# Editing a nanobody against a death domain-containing protein

The target is a death domain-containing protein from Euechinoidea: MPRNGDPTSYYHLNSNVPIKAPEGPLSDQVLWTIATNLTSPWYELAYALNLPDIELARIDKLYPTHPEHDRHFGALRDWRYRSLKLIPPHEAAMELSNSMKKLGRQDLCNFVLYKYQEALQCS

The starting nanobody, numbered sequentially along its chain, is: QVQLVESGGGVVQTGDSLMLSCTVSGHTSSNSLVGWFRQTPRKQREFVAAISHSGLFTIYGNSVKGRFTVSRDNAKNMVYLRMNSLKPEDTAVYFCAVQPYFTPNYDKPESYDYWGQGTQVTVSS

The two are predicted to dock like this:
């Protein structure tokens, strides 16, 4: 089993993309908070995030005995990694908030928007 | 009930590395969080790092990012803090603590229900 707490096991495939989580509304803190608060099956989140089926299969294989919040977290981190290759962070944050709305979680949608506003004030 | 015991503190030189251990006894949920805090005289406890039960979520205080690593070995009921490139400013009593269930206030000492006794780390110039 990979040692997720060991930062030397984290690799980046693109020198322009950070290995560690971005700050603000896309931080690991925000994604973990969402993951621990979602009550739906993780694949509903994956579909709301438009993850490809091959990534769903990969996540399922990585976390076969993990609790649901670990699978949610895995899906959110995979989505973030893929999205930040294609769109700016502010667009990704808006997609995340919209995905929470699609899941019927206006509270988590508002949480993401709050963290987004907080990051603008601190920048 | 959860009990925490830190070990591995000591006196080291600037630039040295040191690894602290925290033995976590008792039942913790899969949604628990173990945090490391440090305290100097006249200051409030400062958040250092935290790790989820599975190890998938880790987070670091700004003053230690890139130098410190938190990890765990659940087979041994151990959480570790590896401290590299130590500076005199890292001198403190280091505590491990547990949230039995994760809360977003991971960096606030008051959000942790159980605490160890602490271990002293002293970094000489």
């Amino acid at each position: 089993m990979p040692r997720n707490g060991d930062p030397t096991s984290y690799y980046h495939l693109n020198s322009n993309v950070p290995i560690k989580a971005p700050e603000g509304p896309l931080s690991d803190q925000v994604l973990w908070t969402i993951a621990t608060n979602l009550t739906s099956p993780w694949y509903e989140l994956a579909y709301a995030l438009n993850l490809p089926d091959i990534e769903l299969a990969r996540i399922d294989k990585l976390y076969p005995t993990h609790p649901e919040h670990d699978r949610h977290f895995g899906a959110l981190r995979d989505w973030r990694y893929r999205s930040l290759k294609l769109i700016p962070p502010h667009e990704a944050a808006m997609e995340l908030s919209n995905s929470m709305k699609k899941l019927g979680r206006q509270d988590l949608c508002n949480f993401v928007l709050y963290k987004y506003q907080e990051a603008l004030q601190c920048s | 009930q959860v009990q925490l015991v830190e070990s591995g503190g000591g006196v080291v030189q600037t630039g040295d590395s040191l690894m602290l251990s925290c033995t976590v006894s008792g039942h913790t949920s899969s949604n628990s969080l173990v945090g490391w805090f440090r305290q100097t005289p006249r200051k409030q406890r400062e958040f250092v790092a935290a790790i989820s039960h599975s190890g998938l979520f880790t987070i670091y205080g700004n003053s230690v990012k890139g130098r410190f690593t938190v990890s765990r070995d659940n087979a041994k009921n151990m959480v570790y803090l590896r401290m590299n490139s130590l500076k005199p400013e890292d001198t403190a009593v280091y505590f491990c603590a547990v949230q039995p269930y994760f809360t977003p206030n991971y960096d606030k000492p008051e959000s942790y229900d159980y605490w160890g006794q602490g271990t002293q780390v002293t970094v000489s110039s």

All structures and binding changes here are computed predictions for each variant, not measurements.

## The contacts around target Trp32

Is Gly55Gln/Phe57Ala predicted to be favourable for binding? In the binder's CDR2, Gly55 grazes target Asn4 and Gly5, while Phe57 packs against target Asp28, Gln29, Trp32 and Phe73.

It is strongly unfavourable, leaving no reliable pose, and the starting sequence remains the working design. Alanine probably cannot replace a ring nestled against two target aromatics, though Gly55Gln may contribute.

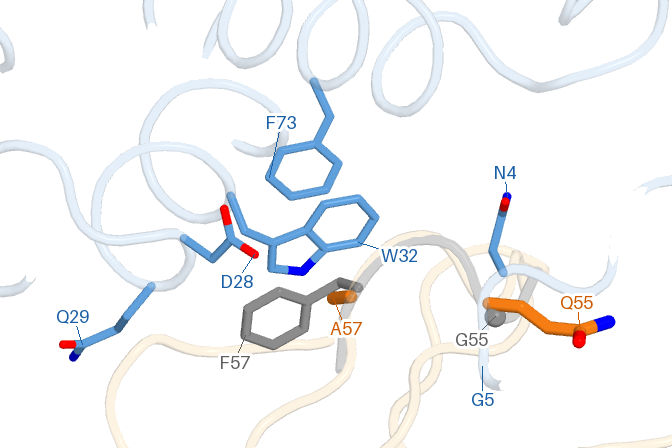
Gly55Gln/Phe57Ala is laid onto the earlier pose, with old side chains gray, new ones orange, and target residues, including Trp32 and Phe73, blue. Here and below, any dashes link polar atoms that lie close in one sampled model; only those that persist from model to model count as bonds in the text.

Is Ser30Ile/Phe102Leu expected to strengthen or weaken binding? CDR1's Ser30 rests on target Pro67 and makes a backbone hydrogen bond with target His69. CDR3's Phe102 lies against target Trp32 and Thr33.

Predicted binding weakens sharply, the pose is uncertain, and the pair is dropped. Leucine lacks a flat face for the tryptophan and isoleucine may crowd Pro67, so either could be responsible.

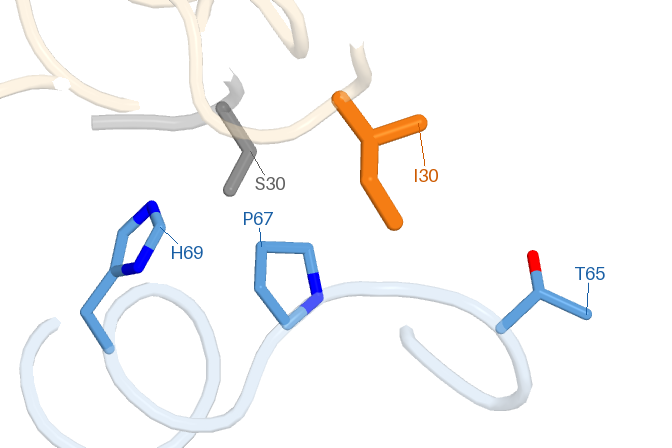
Ser30Ile is shown with target Thr65, Pro67 and His69.

Does Ser52Met/Phe57Val reduce predicted affinity? Both CDR2 residues touch target Trp32, and Phe57 also meets target Asp28, Gln29 and Phe73.

Yes, by a wide margin, so the working design stands. With no dependable pose, one can only infer that valine covers too little surface or that methionine overfills serine's space.

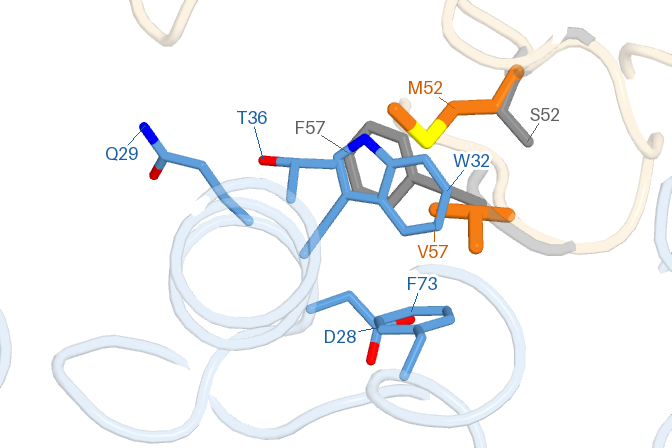
Ser52Met/Phe57Val is laid onto the earlier pose near target Trp32 and Phe73.

Would Ser52Met/Phe102Val be favourable or unfavourable? Binder Ser52 and Phe102 both pack against target Trp32, with Phe102 also reaching target Thr33.

The prediction is very unfavourable, with no settled pose, and neither edit is kept. Enlarging one neighbour of the tryptophan while shrinking another probably spoils the fit around it.

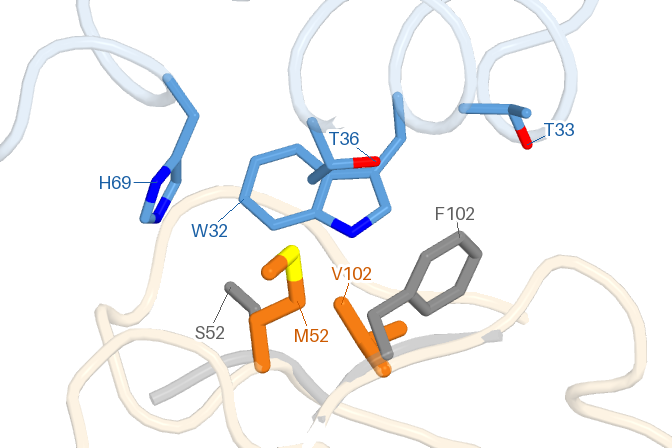
Ser52Met/Phe102Val is laid onto the earlier pose near target Trp32 and Thr33.

## CDR3 and CDR1

Does Thr103Ser strengthen or weaken modelled binding? Thr103, in the binder's CDR3, has no consistent contact with the target.

It is predicted to strengthen it, and Ser103 enters the working design. The pose shifts, although serine makes no lasting contact either. Contacts do not explain the gain; losing a methyl group may let the loop settle differently.

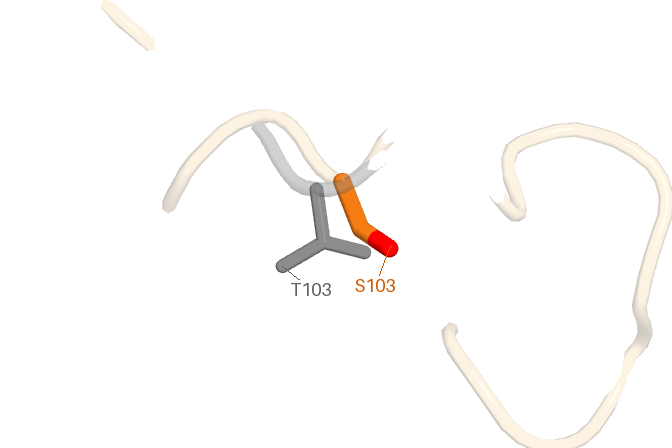
Thr103Ser is shown, with no target residue close enough to draw.

Does Pro104Leu lower the computed affinity? Pro104, in CDR3, only brushes target Gln29 and Thr33.

Yes, it falls steeply, no convincing pose emerges, and proline stays. Such light contacts do not account for the loss. Leucine's particular shape may suit this loop poorly.

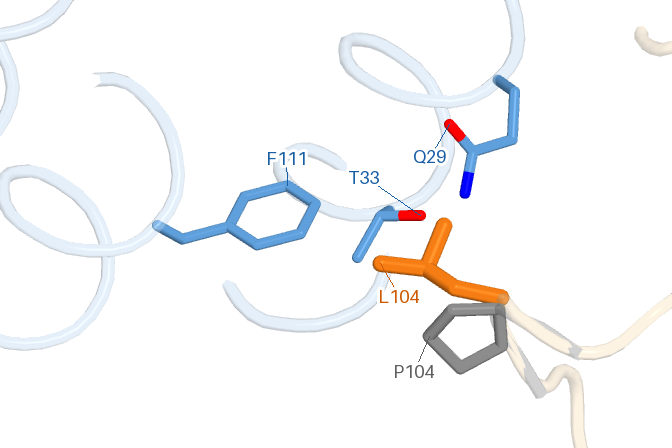
Pro104Leu is laid onto the earlier pose near target Gln29, Thr33 and Phe111.

How does Ser30Asp/Asn105Asp bear on binding? Binder Ser30 has its Pro67 packing and backbone bond to target His69, while CDR3's Asn105 holds no regular target contact.

The pair is predicted to be favourable, and both edits are carried forward. Asp30 keeps serine's contacts, as a backbone bond allows, and Asp105 gains none. The added negative charge may help, but the contacts reveal neither why nor which edit matters.

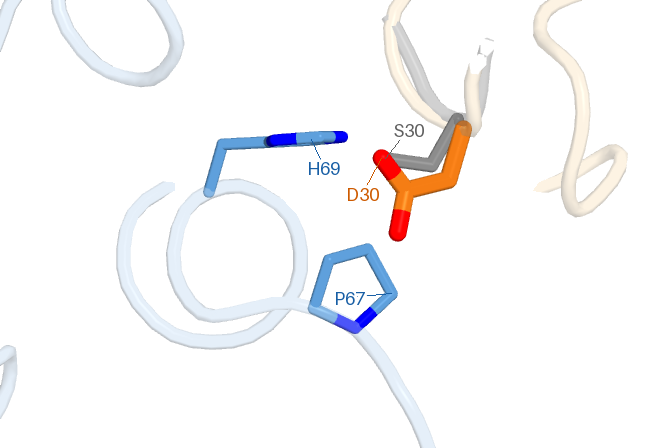
Ser30Asp is shown beside target Pro67 and His69.

Is Asn31Asp/Pro104Trp predicted to tighten or loosen binding? CDR1's Asn31 packs against target Thr36 and His69, and binder Pro104 now just skims target Thr33.

It is predicted to loosen it greatly, with no trustworthy pose, and is set aside. Tryptophan may be too bulky beside the target helix, or a charge at 31 may be costly to bury.

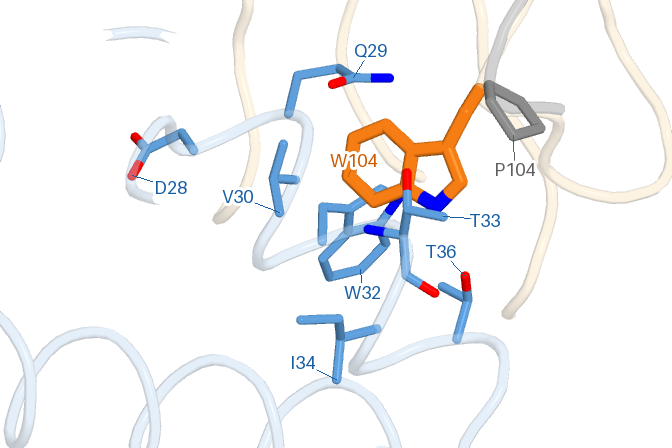
Pro104Trp is laid onto the earlier pose near target Gln29, Trp32 and Thr33.

## Around target Asp70 and Gln29

Does Ser52Met/Ser54Ile cost the binder affinity? In CDR2, Ser52 sits against target Trp32 and Ser54 hydrogen-bonds to target Asp70.

Yes, predicted affinity drops heavily, the pose is unresolved, and both serines stay. Isoleucine's side chain cannot hydrogen-bond to a carboxylate. Methionine may also be too long, though its effect is not isolated.

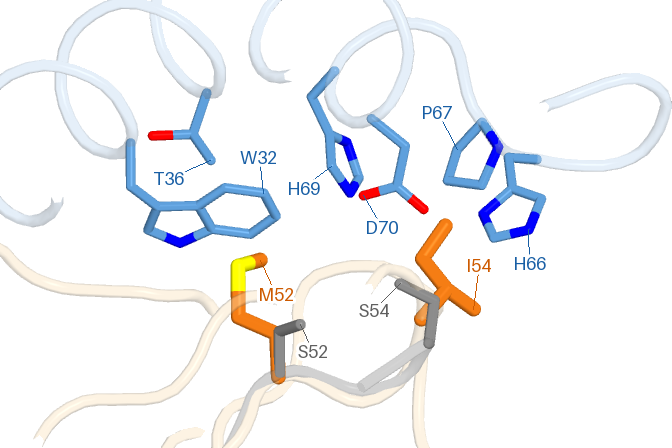
Ser52Met/Ser54Ile is laid onto the earlier pose near target Trp32 and Asp70.

Is Tyr101Arg/Pro104Ile favourable or unfavourable? In CDR3, Tyr101 has no persistent target contact, and Pro104 lightly touches target Thr33.

It is computed to be favourable, and both edits join the working design. Ile104 packs against target Gln29 and Phe111, Arg101 makes no stable contact, and binder Phe102 gives up a contact with target Thr36. The new packing plausibly helps. Isoleucine branches closer to the backbone than leucine and may fit better, but the other edits made since Pro104Leu, including Tyr101Arg, could also explain the difference.

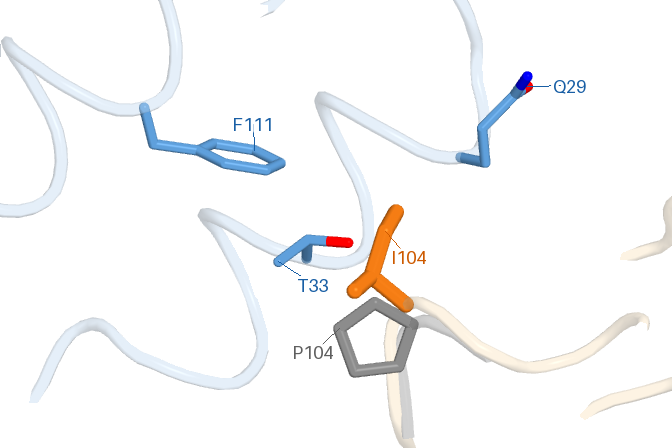
Pro104Ile is shown with target Gln29, Thr33 and Phe111.

Should Ser54Leu/Leu56Gly strengthen or weaken binding? Binder Ser54 hydrogen-bonds to target Asp70, while Leu56, also in CDR2, lies against target Tyr63, Asp70 and Phe73.

It is predicted to weaken it severely, without a clear pose, so the working design is unchanged. The step removes both a hydroxyl partner for the aspartate and nonpolar cover for two rings, and either loss could matter.

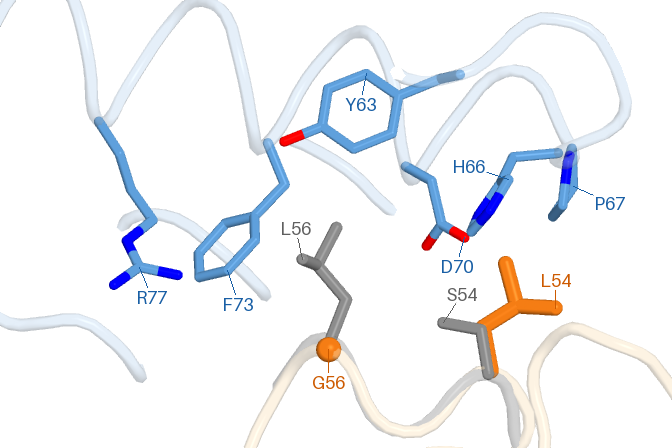
Ser54Leu/Leu56Gly is laid onto the earlier pose near target Tyr63, Asp70 and Phe73.

## Positions 56 to 59 of CDR2 and their surroundings

Does Phe57Asn/Ile59Lys reduce affinity? Binder Phe57 spans target Asp28, Gln29, Trp32 and Phe73, and Ile59 leans on target Gln29.

Yes, the predicted decrease is large, no firm pose remains, and the pair is discarded. Two hydrophobic side chains become polar or charged. Like alanine and valine, asparagine probably leaves the target's aromatics poorly covered, though lysine may share the blame.

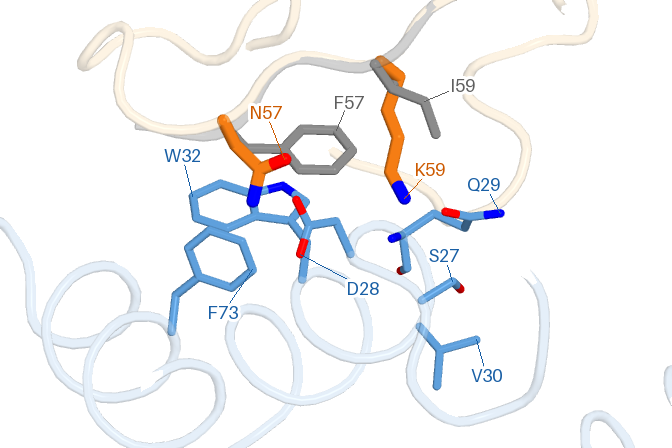
Phe57Asn/Ile59Lys is laid onto the earlier pose near target Gln29, Trp32 and Phe73.

Is Ile59Phe alone favourable for binding? The binder's isoleucine packs against target Gln29.

It is predicted to be highly unfavourable, with the pose in doubt, and Ile59 stays. Since both residues are hydrophobic, shape is the likelier issue: a rigid ring may not fit against Gln29.

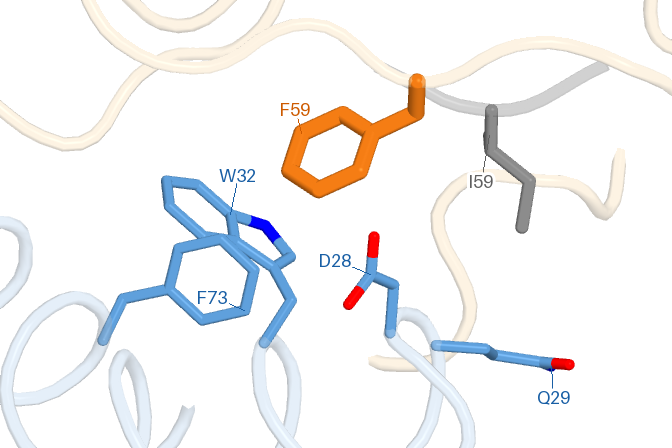
Ile59Phe is shown near target Asp28, Gln29, Trp32 and Phe73.

Is Ile59Leu/Phe102Met expected to strengthen or weaken binding? Binder Ile59 contacts target Gln29, and CDR3's Phe102 contacts target Trp32 and Thr33.

Predicted binding is much weaker, the pose is unreliable, and neither edit is adopted. Both swaps remain hydrophobic, which suggests that isoleucine's branching, phenylalanine's flat ring, or both are important.

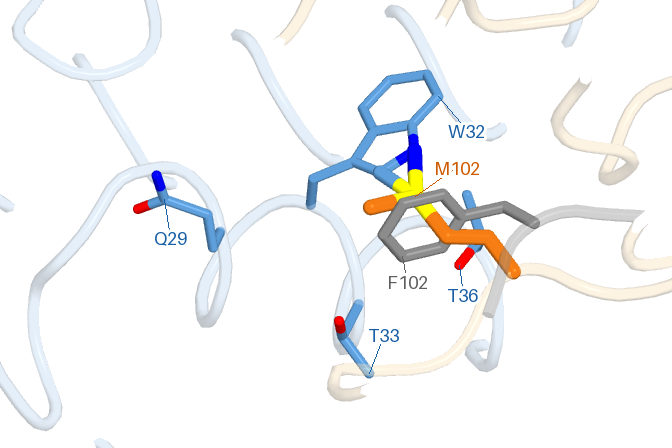
Phe102Met is shown near target Trp32 and Thr33.

Does Leu56Gly by itself reduce affinity? Binder Leu56 covers target Tyr63, Asp70 and Phe73.

Yes, modelled affinity falls far, no credible pose remains, and leucine is retained. This edit therefore suffices for a large loss without Ser54Leu, probably because glycine removes the packing and loosens the loop.

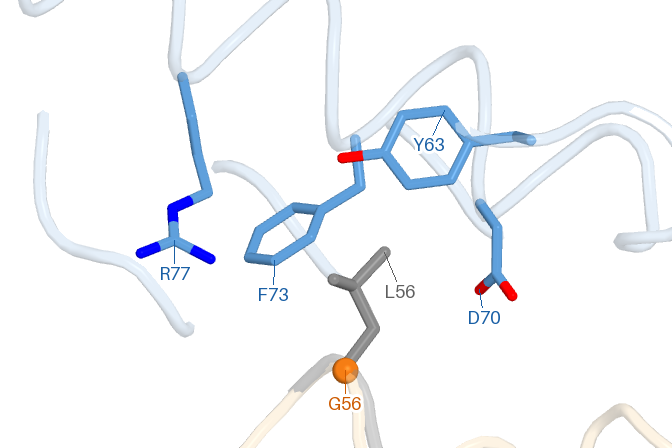
Leu56Gly is laid onto the earlier pose near target Tyr63, Asp70 and Phe73.

## The whole interface

The best design carries Ser30Asp/Tyr101Arg/Thr103Ser/Pro104Ile/Asn105Asp and is predicted to bind far better than the start, with a confidently modelled interface.

Its sequence is: QVQLVESGGGVVQTGDSLMLSCTVSGHTSDNSLVGWFRQTPRKQREFVAAISHSGLFTIYGNSVKGRFTVSRDNAKNMVYLRMNSLKPEDTAVYFCAVQPRFSIDYDKPESYDYWGQGTQVTVSS

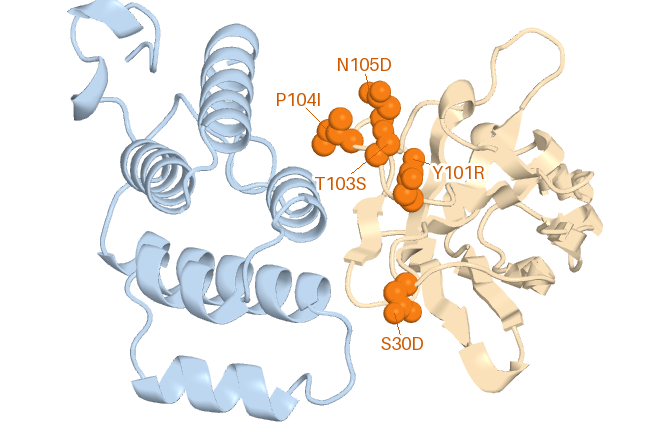
The final complex shows the target in pale blue and the binder in pale orange, with side chains that differ from the start as orange spheres.

What does this target want from a binder? The predictions favour close hydrophobic packing on its helices: aromatic Phe57 against target Trp32 and Phe73, aromatic Phe102 against Trp32 and Thr33, and aliphatic Leu56 against Tyr63 and Phe73. Binder Ile59, Ile104 and Tyr106 gather around target Gln29, with Ile104 also reaching Phe111.

They also favour small polar binder residues: Ser52 beside target Trp32, Ser54 bonding to Asp70, Asn31 on Thr36, and Asp30 preserving the backbone bond to His69. The room for gains appears to lie at position 30 and in the CDR3 residues flanking Phe102.

The predictions argue most directly against glycine at 56, phenylalanine at 59 and leucine at 104, each tested alone. On the weaker evidence of paired edits, they also discourage removing the rings at 57 and 102 or putting larger hydrophobic side chains at 52 and 54.